Student: What is the target, and where is the site?

Tutor: It is a DUF167 domain-containing protein, possibly just one domain of it. The site combines strands near its N-terminus, part of a helix and nearby loops. Every structure and outcome here is a computed prediction, with no assay behind it.

Student: The target sequence is MSLDVLVKPGSKHPGLSEEDGMLVLRVRERAIEGAANEACIRALAAAYGVAPSAVALVRGARARRKHFAIRVREKTKGRS

The starting nanobody, numbered sequentially along its chain, is EVQLVESGGGLVQAGGSLRLSCVASGITLDNGLTAWYRQPPGNERDWVATIAGSIAHYADSVKGRFTVSRDNAKNTLYLQMNSLEPEDTATYYCWDASAKIWGQGTLVTVSS

The first step is L33→K in CDR1 with I55→P in CDR2.

Tutor: It scores below the start, which remains the working design. Neither has a reliable pose, so contacts cannot say why.

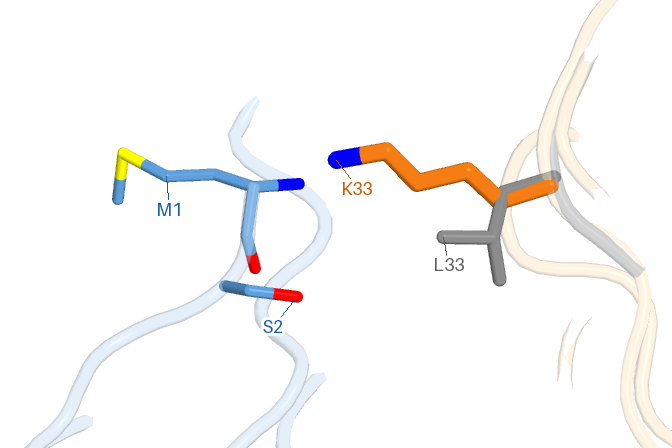
Binder edit L33→K near target M1 and S2, with the old binder overlaid on the new pose, the old side chain gray, the new orange and target residues blue. The close-ups each come from a single predicted structure, whose polar contacts are dashed; some don't hold up in repeat predictions, and the text doesn't count them.

Student: And I55→F alone?

Tutor: That scores below the working design too. The binder's placement stays uncertain with the aromatic ring.

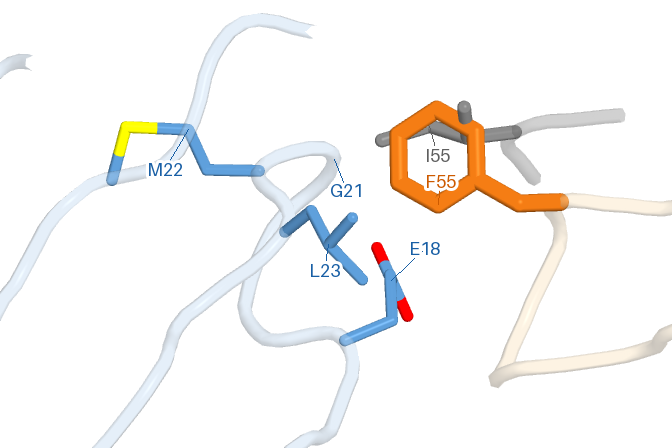
I55→F with target E18, G21, M22 and L23.

Student: What about L33→M?

Tutor: The two score about level, so leucine stays. One hydrophobic side chain replaces another, and the pose remains unsettled.

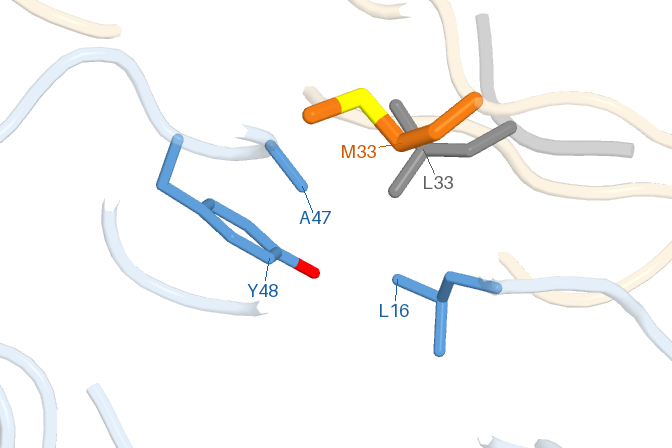
L33→M with target L16, A47 and Y48.

Student: L33→D with I55→L?

Tutor: The pair scores below the working design. With no dependable pose, I cannot separate the added charge from the shifted branch point.

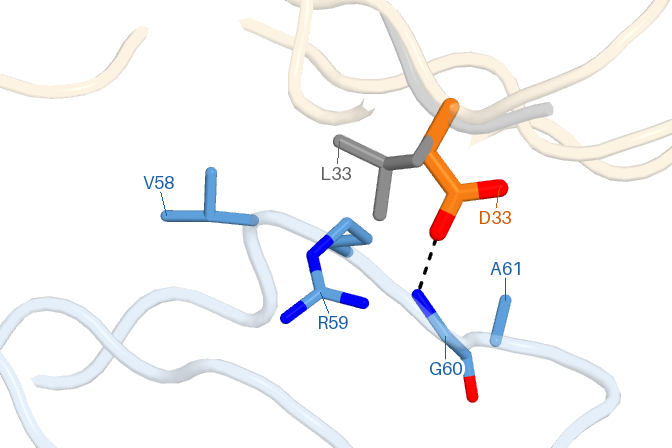
L33→D with target V58, R59, G60 and A61, the old binder overlaid on the new pose.

Student: How does N31→I in CDR1 fare?

Tutor: It scores below as well. A polar amide is lost, but there is still no trustworthy interface to interpret.

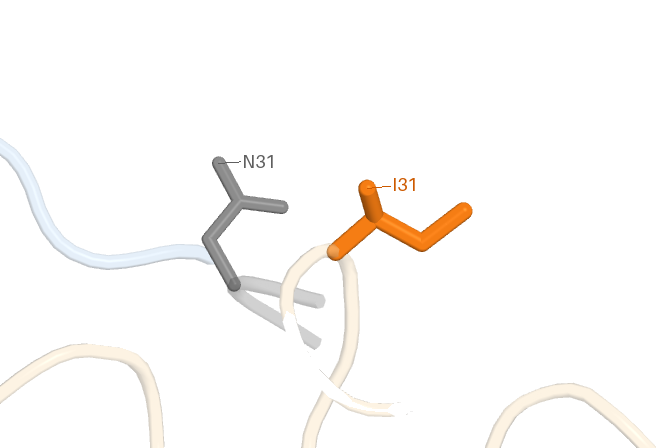
N31→I, with the old binder overlaid on the new pose and no target residue close enough to draw.

Student: Next is G53→R in CDR2 with S98→N in CDR3.

Tutor: This scores above the start and becomes the working design. A credible pose appears. The binder's R53 lies against target E18 and hydrogen-bonds to it through its own backbone, and its positive charge may suit that acidic neighbor. The binder's N98 rests on target G15 and hydrogen-bonds to the backbone of L16. The edits arrive together, so neither gets sole credit.

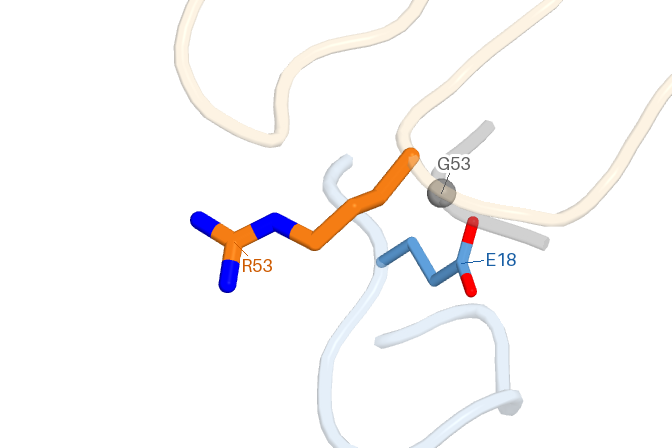
G53→R with target E18.

Student: From there, I55→Y?

Tutor: It scores below the working design. Isoleucine nestles against target E18, M22 and L23, with a hydrogen bond from its backbone to E18. Tyrosine reaches target L3 but gives up M22 and that bond, and the binder's N31 loses a bond to E18's backbone. The larger ring probably displaces the loops.

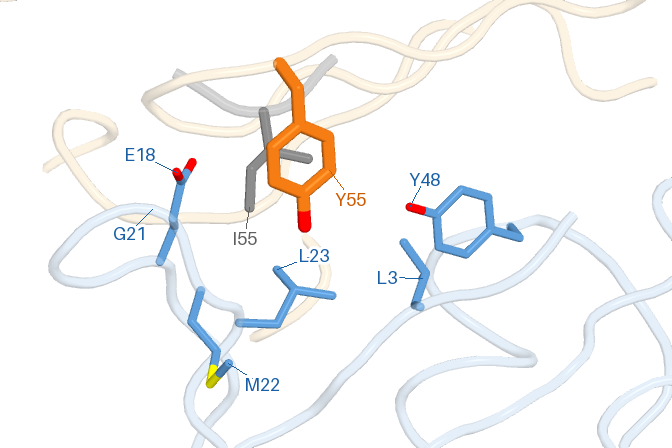
I55→Y with target L3, E18, G21, M22, L23 and Y48.

Student: And I55→M with N98→S?

Tutor: Together they score below the working design. Methionine keeps the bond to target E18 but loses M22. Serine, shorter than asparagine, only grazes target L16, without the hydrogen bond or the G15 contact. Either loss could matter.

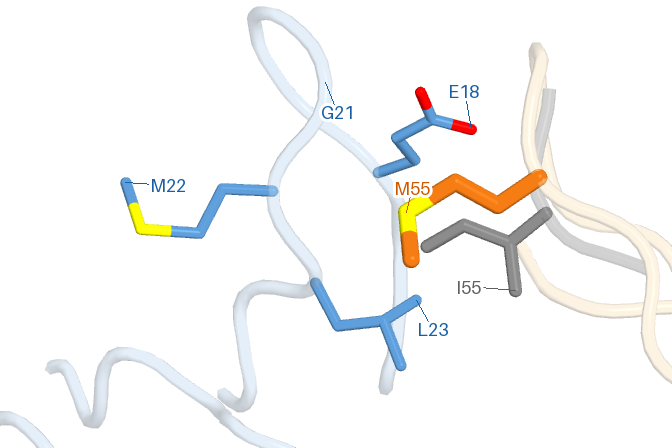
I55→M with target E18, G21, M22 and L23.

Student: What does A97→Y in CDR3 do?

Tutor: It scores above the working design and is carried forward. Alanine hardly reaches target A47, whereas tyrosine spans G15 and L16 on the strand and A43 and A47 on the helix. Small target side chains likely leave room for a broad ring. The binder's W95 also gains contact with A47, though its L33 loses target L23.

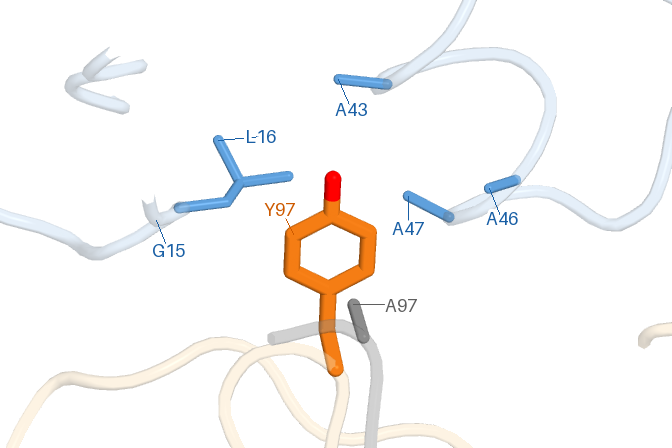
A97→Y with target G15, L16, A43, A46 and A47.

Student: R53→Y with I55→N?

Tutor: That scores far below the working design. Both old residues hold target E18, and now the pose becomes unreliable. Losing the positive charge, the hydrophobic contact with target M22 and L23, or both could be responsible.

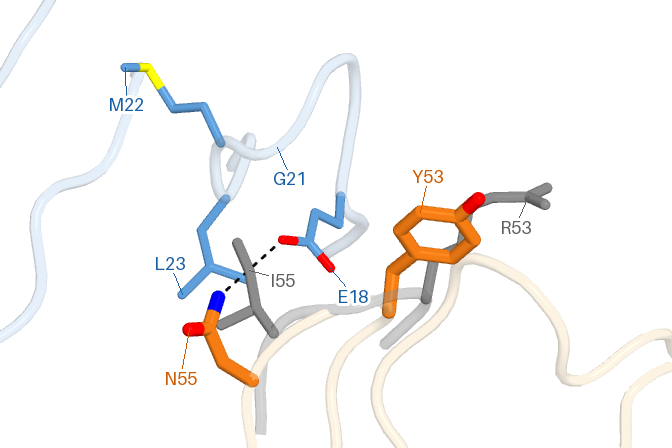
R53→Y and I55→N with target E18, G21, M22 and L23.

Student: L33→N with N98→Y?

Tutor: This also scores far below, and no clear pose survives. The binder's L33 normally leans on target L16 and pairs with it backbone to backbone, while N98 bonds to the same residue. Disturbing both may undo the hold on that strand.

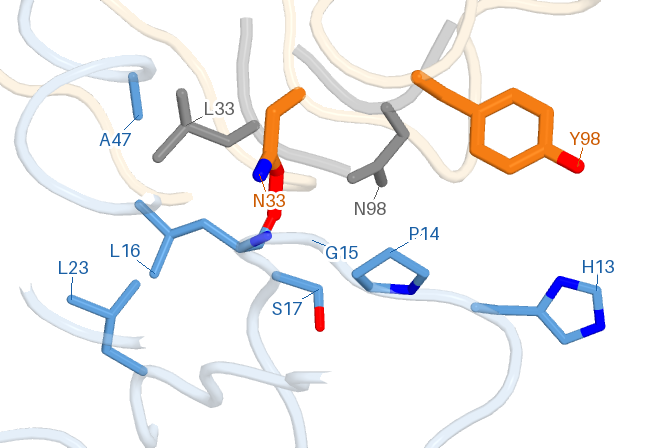
L33→N and N98→Y with target H13, P14, G15, L16, S17, L23 and A47.

Student: What about R53→K?

Tutor: It scores about even, and arginine stays. Lysine keeps both the contact with target E18 and the backbone hydrogen bond, suggesting that either long, positive side chain serves.

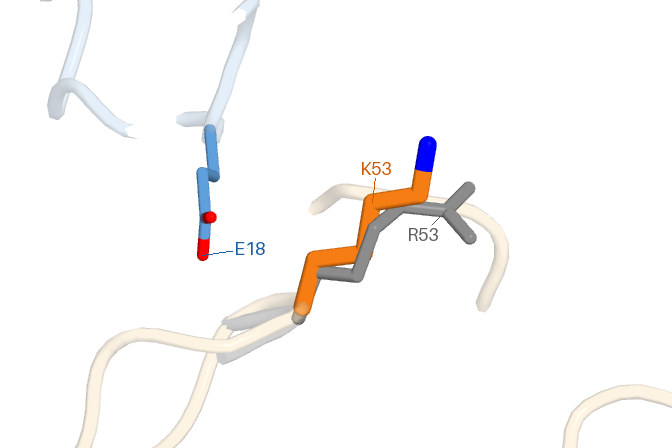
R53→K with target E18.

Student: Then T50→W in CDR2?

Tutor: Tryptophan scores above threonine, giving a new working design. Threonine touches only target Y48. The indole lies against L3, L23 and Y48 and hydrogen-bonds to Y48, so it appears to fill a hydrophobic patch while satisfying a polar group. The binder's Y97 gains a bond to the backbone of target A43. In exchange, the binder's I55 no longer rests on L23, nor its H57 on Y48.

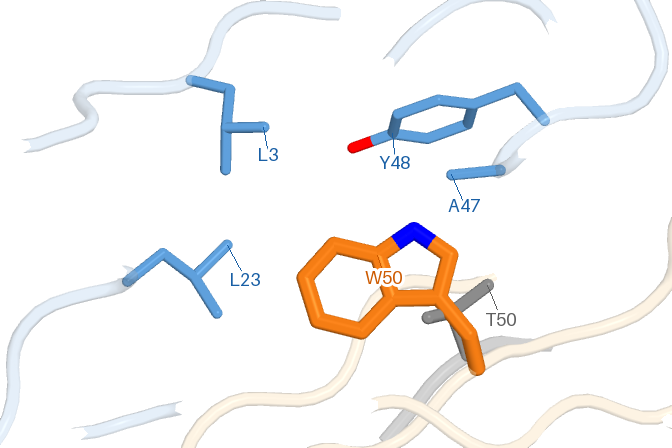
T50→W with target L3, L23, A47 and Y48.

Student: How about T34→S in CDR1?

Tutor: It scores level with the working design and is not kept. Neither residue steadily touches the target. The binder's L33 gains target A47, while its Y97 loses A46, A47 and the bond to A43, so those contacts can shift at little predicted cost.

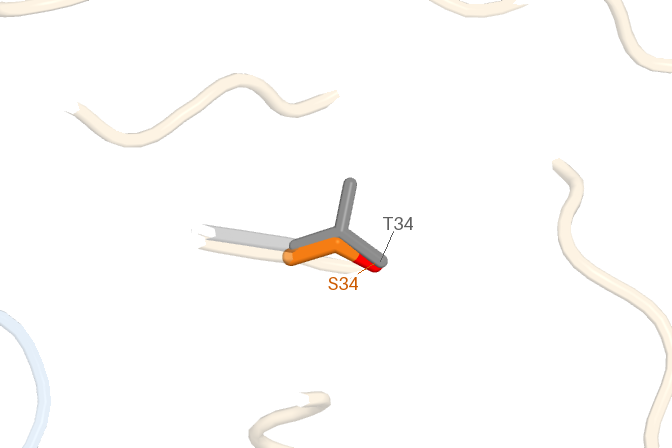
T34→S, with no target residue close enough to draw.

Student: And A99→S in CDR3?

Tutor: Again the two score about the same, and alanine stays. The added hydroxyl finds no lasting partner on the target. The binder's Y97 slips off target A46 with no evident penalty.

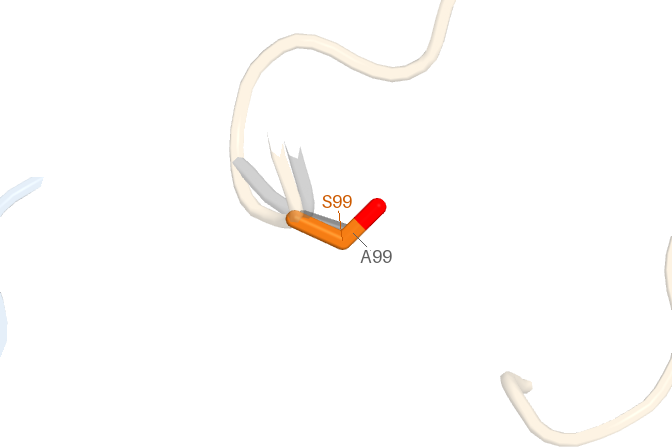
A99→S, with no target residue close enough to draw.

Student: What happens with I55→Q?

Tutor: It scores far below the working design. Glutamine keeps the E18 contacts and adds a hydrogen bond to the backbone of target G21, but loses M22. Elsewhere, the binder's L33 loses its backbone pairing with target L16, Y97 its bond to A43, and N98 its contact with G15. The new polar bond apparently cannot replace isoleucine's hydrophobic fit.

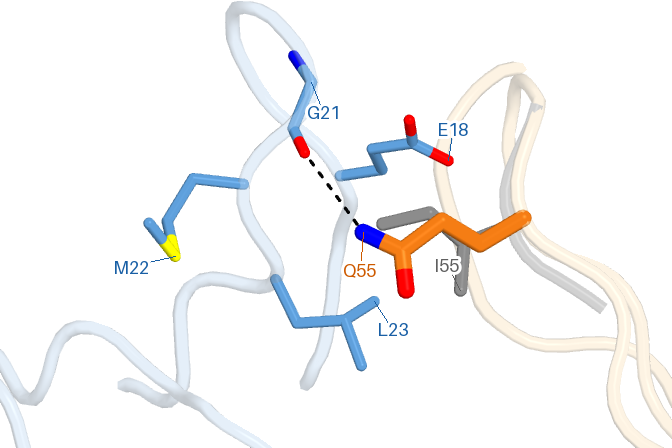
I55→Q with target E18, G21, M22 and L23.

Student: G32→I in CDR1?

Tutor: That scores far below the working design. Both residues merely brush target L16 and S17. The binder's Y97 loses target A47 and the A43 bond, but similar losses are tolerated with T34→S, so contacts do not explain the drop. Perhaps the loop needs a backbone shape that glycine allows and isoleucine resists.

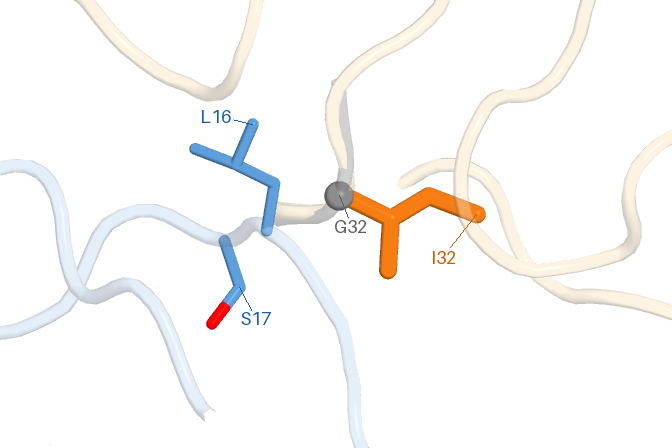
G32→I with target L16 and S17.

Student: And R53→K with A56→I in CDR2?

Tutor: The pair scores on a par with the working design, which stays. Lysine again holds target E18, and position 56 makes no steady contact either way. The binder's I55 regains target L23, while its Y97 loses A46 and the A43 bond, and its N98 loses G15.

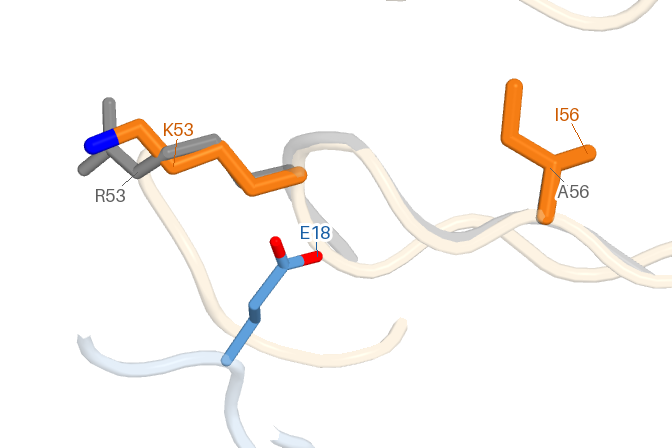
R53→K and A56→I with target E18.

Student: Which design is best overall?

Tutor: The one carrying T50→W, G53→R, A97→Y and S98→N. It scores far above the start and has a confidently predicted interface.

Its sequence is EVQLVESGGGLVQAGGSLRLSCVASGITLDNGLTAWYRQPPGNERDWVAWIARSIAHYADSVKGRFTVSRDNAKNTLYLQMNSLEPEDTATYYCWDYNAKIWGQGTLVTVSS

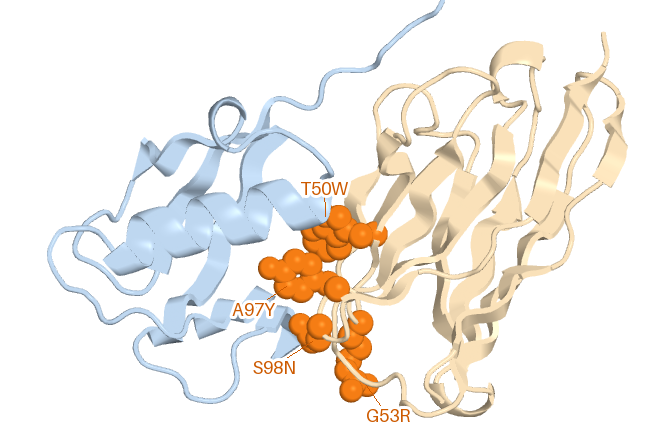
The whole final complex, with the target pale blue, the binder pale orange and side chains that differ from the start as orange spheres.

Student: So what does this target want from a binder?

Tutor: The predictions favor a binder that grips the strand at target L16 and E18 while covering the neighboring hydrophobic surface. The binder's N31 and L33 pair with that strand's backbone, and its residues 52 to 55 gather around E18, with R53, S54 and I55 supplying hydrogen bonds. Arginine or lysine suits position 53, and asparagine at 98 reaches the backbone of L16.

Large aromatic side chains have the clearest support from single edits: tryptophan at 50 against target L3, L23 and Y48, and tyrosine at 97 between strand and helix. The binder's Y37, W47, H57 and W95 also meet the target around the helix end and N-terminus, though no step tests them.

The predictions favor keeping isoleucine at 55, beside target M22, and glycine at 32. Avoid aromatic or polar replacements at 55 and a bulky branched residue at 32. Charged or polar residues at 33 also look unfavorable, although they appear only alongside other edits. The edits at 34, 56 and 99, which have no steady target contact, offer no predicted gain.